The target is an NlpC/P60 domain-containing protein from Streptosporangiales, and the sequence here may be one domain of it. Its binding site is made mostly of loops, with a few helix and strand residues.

Target sequence: MRGTPYSWGGGGPDGPSFGIGRGAGTRGFDCSGLAEYAWSRAGARIGGDTSAQWNAGVHVPRSQIRPGDLIFFASNPANPATIHHVGIAIDATRMVHAPFTGSTVRVDTWAGVPSREREFIGIVRPA

Starting minibinder: MSERKRAVLEGKRAAGELIDQNGKNRKEIERKFREKIDEAAASADDPAMVRIVYVNNLHQVLAEL

Predicted starting complex, target first:
């Protein structure tokens, strides 16, 4: 899935899809669509949006992060309603994610990056 | 289709339309989108859930500006 285009509203349990609005012309994933696809392959149904995914498993401490855990970022990290991004942990510092329109699914380091650290709100391990 | 799934799709569609119509005018996008939130919640079986889904979509669109 790395290299697949970001698509606003794209993706789901069966893989990449044409999104909606600005994503209508692009077959790909948005952040939550990628997470939904990845976890559907592992046999879990986590929902297609960040709010459902925030509630799709056990909230785990950052020190216990494992590959596959969902990492969430919010405009206000004291308020889950402001979550705007989700990634999938590959190790303690990096995630695979669909970042934004015009990008592709890729691995980025998030730990130690000031903007990501400011917005980090928590980790969910899907059940 | 469940109410949650419909709200996710409709919220993302509304967010995209507001960017297309208003460019990078953050305040106007937020104002118009909050009107959309109120409208969607008013006709919802679960208004609290619909508001949360739409607010998440609002923050997603604002993050792309």
């Amino acid at each position: 899935m790395r290299g697949t285009p970001y698509s606003w509203g794209g993706g789901g349990p069966d893989g990449p899809s044409f999104g909606i609005g600005r994503g209508a012309g692009t077959r790909g994933f948005d952040c939550s669509g990628l997470a939904e696809y990845a976890w559907s392959r592992a046999g879990a149904r986590i929902g297609g949006d960040t709010s459902a995914q925030w509630n799709a498993g056990v909230h785990v401490p950052r020190s216990q992060i494992r590959p596959g855990d969902l990492i969430f970022f919010a405009s206000n990290p004291a308020n889950p309603a402001t979550i705007h991004h989700v990634g999938i942990a590959i190790d303690a510092t990096r995630m695979v994610h669909a970042p934004f329109t015009g990008s592709t699914v890729r691995v980025d380091t998030w730990a130690g990056v000031p903007s990501r650290e400011r917005e980090f709100i928590g980790i969910v391990r899907p059940a | 289709m469940s109410e949650r799934k419909r709200a996710v799709l409709e919220g993302k569609r509304a967010a995209g339309e507001l960017i297309d119509q208003n460019g990078k005018n953050r305040k106007e996008i937020e104002r118009k989108f909050r009107e959309k939130i109120d409208e969607a919640a008013a006709s919802a079986d679960d208004p609290a859930m619909v508001r949360i889904v739409y607010v998440n979509n609002l923050h997603q669109v604002l993050a792309e500006l």

The target's site offers charged groups (R22, D30, D49), hydroxyls (T50, S51, S75, T101) and rings (Y6, W8, H84), and the binder meets it with helices 1 and 3. All structures and outcomes here are computed predictions, untested by experiment. Each variant edits the best design so far and is compared with it.

What happens with I19→A, in the binder's helix 1?

Result: Predicted binding is weaker, and the starting design stays. Binder I19 rests against target R22, and alanine offers less surface for that contact. The variant cannot be placed reliably on the target, so the cause is uncertain.

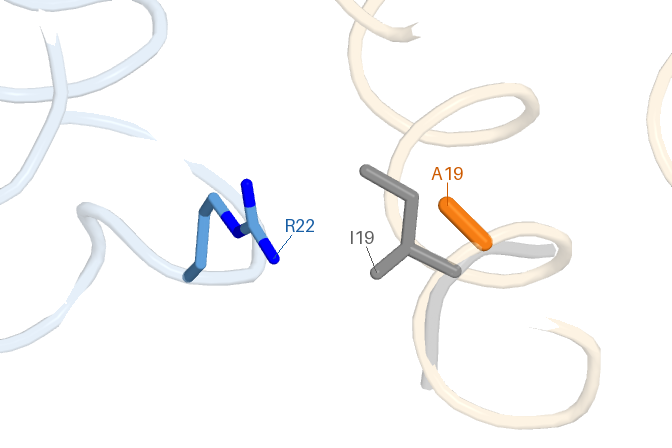
I19→A is laid onto the earlier design's pose near target R22, with the old side chain gray, the new one orange and target residues blue. In every panel, a dashed line is a polar contact in that particular model; only those that persist from model to model count as bonds in the text.

How does H59→T fare in helix 3?

Result: Predicted binding is much weaker, so histidine stays. Binder H59 hydrogen-bonds to target S75 and lies against target T82. The short, branched threonine may fail to reach them, though no dependable pose shows this.

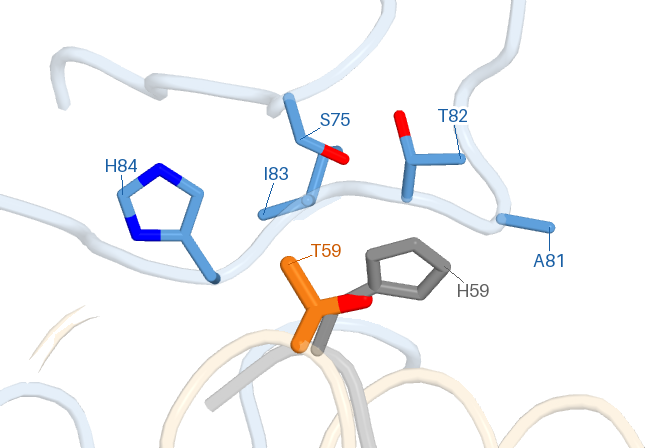
H59→T is shown with target S75, T82 and H84.

What does K12→E do in helix 1?

Result: It makes predicted binding far weaker and is dropped. Binder K12 forms a salt bridge with target D30, touches target W8, G9 and I20, and has a backbone hydrogen bond with W8. The variant's placement is unclear, but glutamate probably turns attraction to D30 into repulsion.

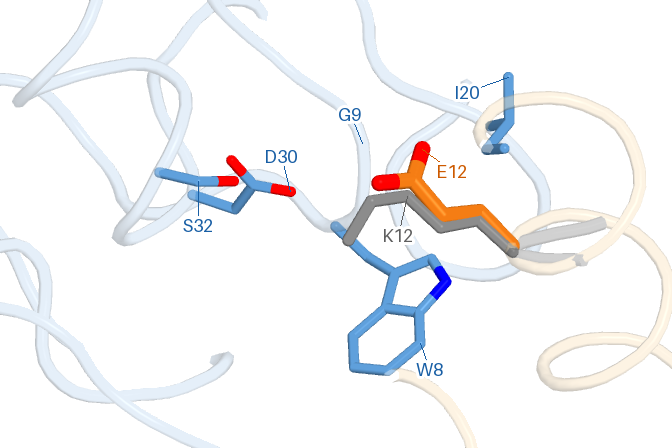
K12→E is laid onto the earlier pose beside target W8, G9, I20 and D30.

What follows from K5→R in helix 1?

Result: Predicted binding is stronger, and the edit is carried forward. Binder K5 has no lasting target contact, whereas R5 forms a salt bridge with target E36, plausibly through its longer reach and broader charged group. Binder Q60 also gains a hydrogen bond to target Y6 and loses contact with target H84.

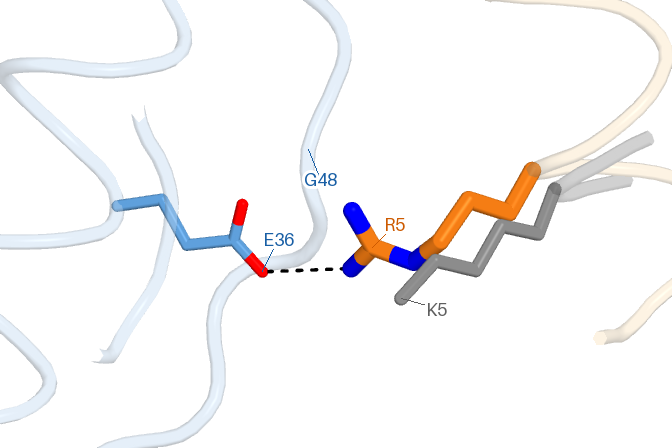
K5→R is shown with target E36 and G48.

What if that position changes again, with R5→V?

Result: Predicted binding becomes much weaker, so arginine remains. Valine cannot form the salt bridge with target E36, and no reliable pose emerges. Its branching also suits a helix less well than lysine or arginine, which may add to the loss.

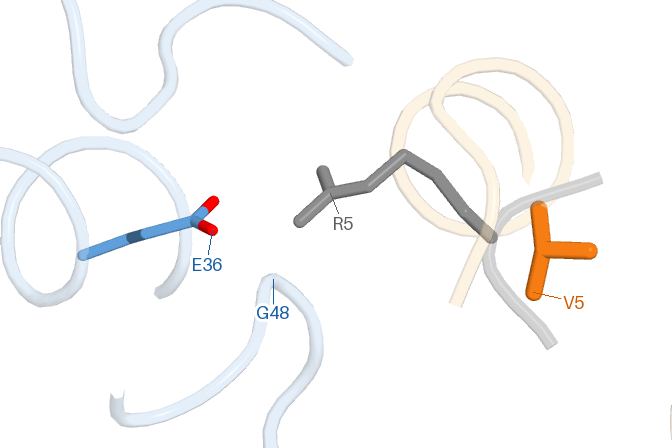
R5→V is laid onto the earlier pose near target E36 and G48.

How does the design respond to Q60→Y in helix 3?

Result: Predicted binding is weaker, and glutamine stays. Binder Q60 hydrogen-bonds to target Y6 and leans on target W8. Tyrosine instead touches target T50 and H84, hydrogen-bonding to the side chain and backbone of T50. Meanwhile, binder N56 loses hydrogen bonds to target T50 and S51, and binder K12 loses contact with target G9. The large ring seems to gain its bonds at a neighbour's expense.

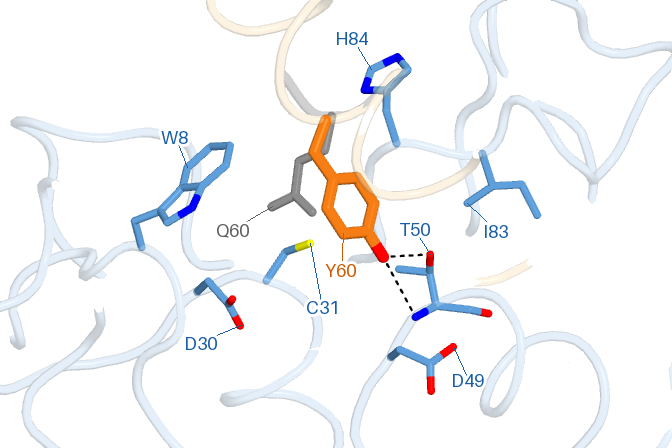
Q60→Y is shown with target W8, T50 and H84.

What comes of I52→L in helix 3?

Result: The variant has stronger predicted binding and becomes the best design so far. Binder I52 only grazes target S51, while leucine settles against target S51 and A81. The two side chains are the same size, so the gain likely comes from shape, with leucine branching farther from the backbone.

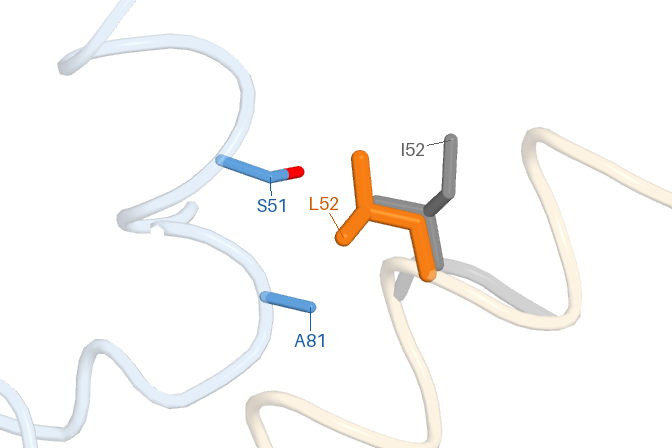
I52→L is shown with target S51 and A81.

What is the effect of A14→I in helix 1?

Result: Predicted binding is about the same, and the edit is set aside. Neither side chain keeps in contact with the target, so the added bulk apparently has nothing there to engage.

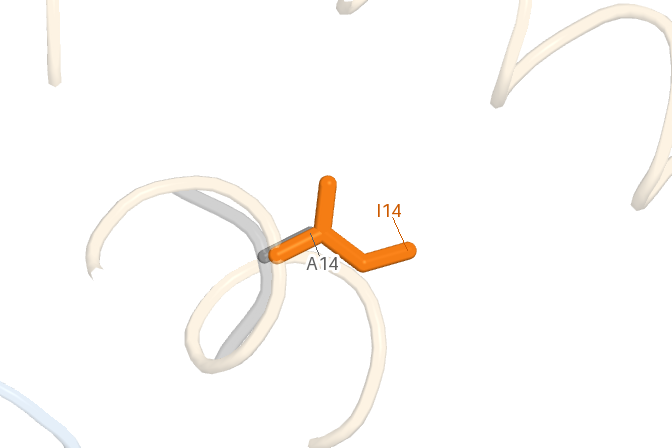
A14→I is shown with no target residue close enough to draw.

Where does Q60→L lead?

Result: Predicted binding is far weaker, so glutamine is kept. In this design binder Q60 touches target W8 and H84, and leucine retains only W8. Binder N56 also loses its hydrogen bond to target T50, and binder K12 its contact with target G9. Both replacements at position 60 disturb N56, suggesting that glutamine's slim, polar side chain supports the nearby hydrogen bonds.

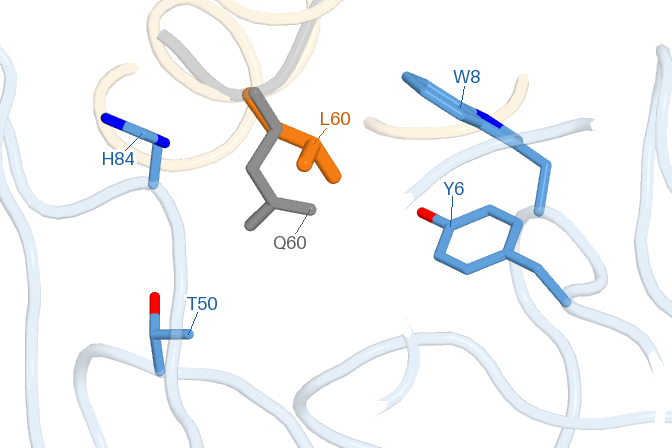
Q60→L is shown with target Y6, W8, T50 and H84.

What does R5→V do now that binder L52 is present?

Result: Predicted binding is again much weaker, and arginine stays. The edit removes the charge that pairs with target E36 and leaves the binder without a trustworthy placement. The added packing in helix 3 evidently does not compensate.

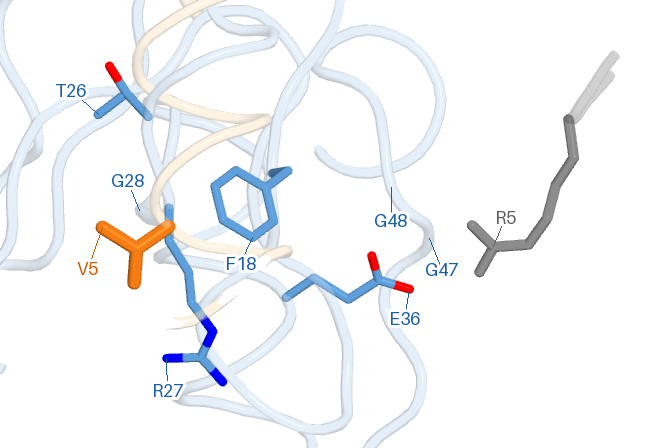
R5→V is laid onto the earlier pose near target residues including R27, E36 and G48.

How does V55→T play out in helix 3?

Result: It gives stronger predicted binding and is carried forward. Threonine resembles valine with a hydroxyl in place of a methyl, and both sit against target A81. Binder N56 gains contact with target I83, while binder K12 loses target G9. A small shift in seating may be responsible, since the contact at position 55 does not explain the gain.

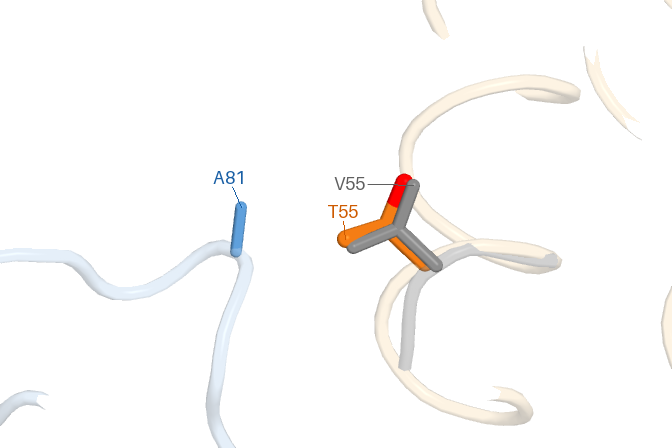
V55→T is shown with target A81.

What about H59→E?

Result: Predicted binding is much weaker, and histidine remains. Glutamate keeps the hydrogen bond to target S75 and the contact with target T82, but trades close packing against S75 for target H84. Binder N56 loses target I83, and binder K12 regains target G9. Together with the threonine variant, this suggests that the histidine ring supplies a fit that hydrogen bonding alone cannot.

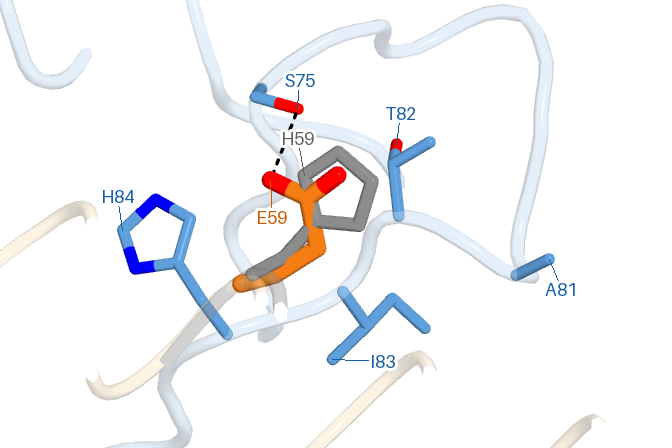
H59→E is shown with target S75, T82, I83 and H84.

What happens when A14→I/I19→A are made together in helix 1?

Result: Predicted binding is stronger, and both edits are kept. Binder position 14 still has no lasting target contact, and position 19 only brushes target R22 before and after. Binder R5 even loses its salt bridge with target E36, so the contacts do not explain the gain. Singly, in earlier designs, A14→I is neutral and I19→A unfavourable. Neither can take the credit here, and the difference may come from their pairing or from the edits adopted since.

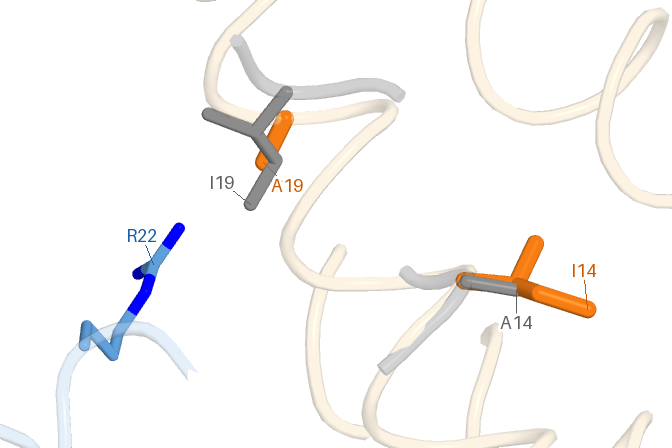
A14→I/I19→A is shown with target R22.

How does T55→M compare?

Result: Predicted binding is essentially unchanged, so threonine stays. Methionine rests on target A81 just as threonine does, and its extra length finds no new partner.

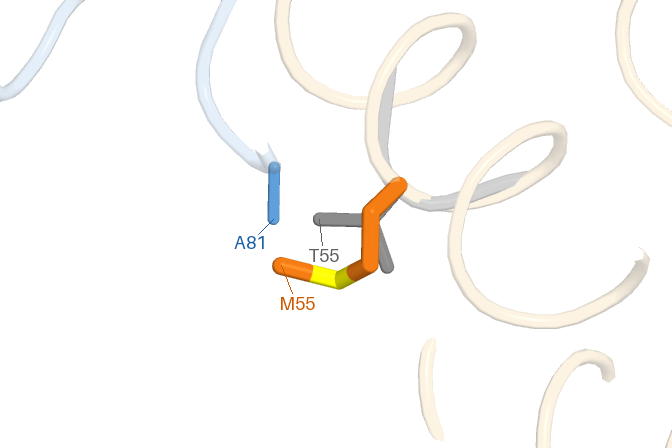
T55→M is shown with target A81.

What does L9→I bring to helix 1?

Result: Predicted binding holds about level, and leucine is retained. Isoleucine turns a glancing touch on target I20 into fuller contact, and binder K12 regains target G9. These added contacts appear to count for little.

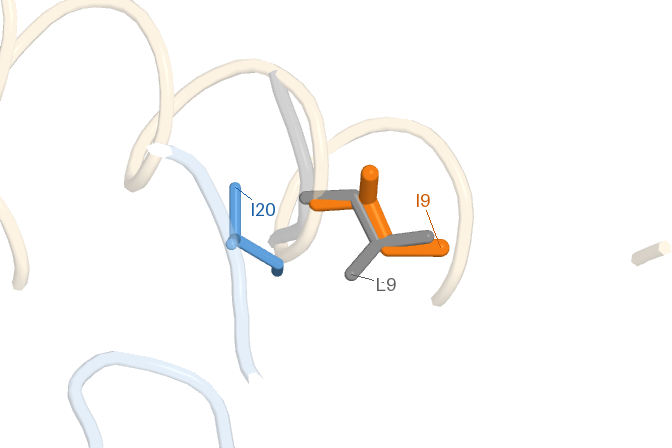
L9→I is shown with target I20.

What is the outcome of R4→K in helix 1?

Result: Predicted binding is far weaker, and the edit is dropped. Binder R4 forms a salt bridge with target D49, hydrogen-bonds to target S51 and lies against target A52. Lysine only skims all three, and binder N56 loses target I83. The charge is unchanged, so arginine's reach and its flat group of hydrogen-bond donors probably matter.

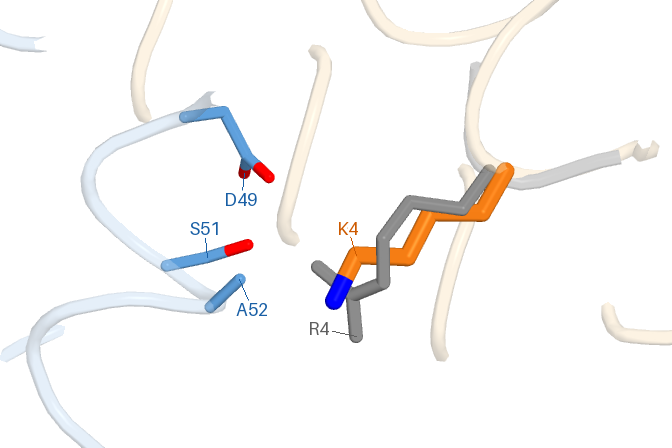
R4→K is shown with target D49, S51 and A52.

How does K12→L fare?

Result: Much weaker predicted binding leaves lysine in place. Leucine preserves the contact and backbone hydrogen bond with target W8, but loses target I20 and the salt bridge with target D30. Binder N56 also loses target I83. As with glutamate here, the likely cost is the missing positive charge beside D30.

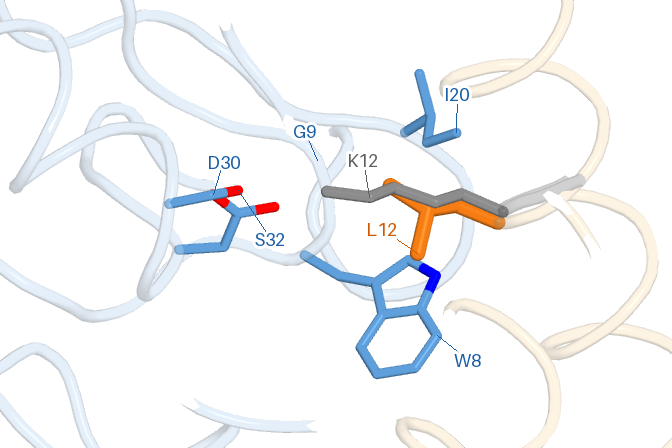
K12→L is shown with target W8, I20 and D30.

What does A63→S do in helix 3?

Result: Predicted binding stays much the same, and alanine is kept. Binder A63 lies against target H84, and serine does likewise. Its hydroxyl finds no hydrogen-bond partner on the target, so either small side chain seems to serve.

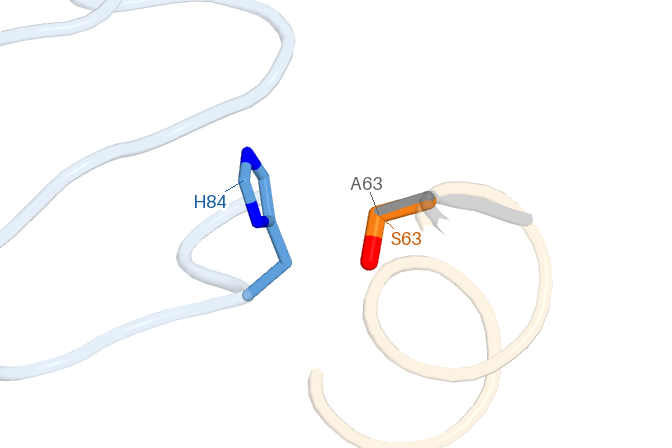
A63→S is shown with target H84.

The best design overall carries K5→R/A14→I/I19→A/I52→L/V55→T. Its predicted binding is far stronger than that of the starting design, and its interface is modelled with confidence.

Final sequence: MSERRRAVLEGKRIAGELADQNGKNRKEIERKFREKIDEAAASADDPAMVRLVYTNNLHQVLAEL

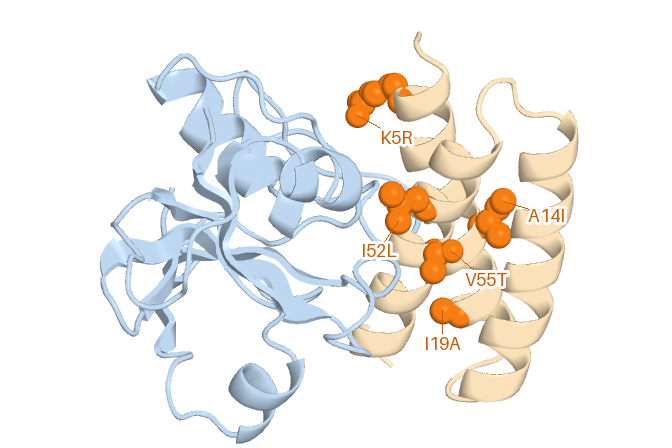
The whole final complex shows the target in pale blue and the binder in pale orange, with side chains that differ from the start as orange spheres.

On binder helix 1, the predictions favor long, positive side chains facing the target's aspartates: arginine at 4 for target D49 and S51, and lysine at 12 for target D30 and W8. Arginine is also preferred at binder position 5, although its salt bridge is absent from the final model. Binder I14 and A19 are favored as a pair, for no evident structural reason.

On helix 3, the predictions favor leucine at 52 against target S51 and A81, threonine or methionine at 55 against target A81, histidine at 59 against target S75 and T82, and glutamine at 60 among target Y6, W8 and H84. Alanine and serine do about equally well at 63, beside target H84. Binder N56 hydrogen-bonds to target T50 and the backbone of target S51, P80 and A81, while binder E64 bonds to target T101 and, like binder D20, pairs with target R22.

The predictions weigh against lysine at binder position 4, valine at 5, loss of the positive charge at 12, threonine or glutamate at 59, and tyrosine or leucine at 60.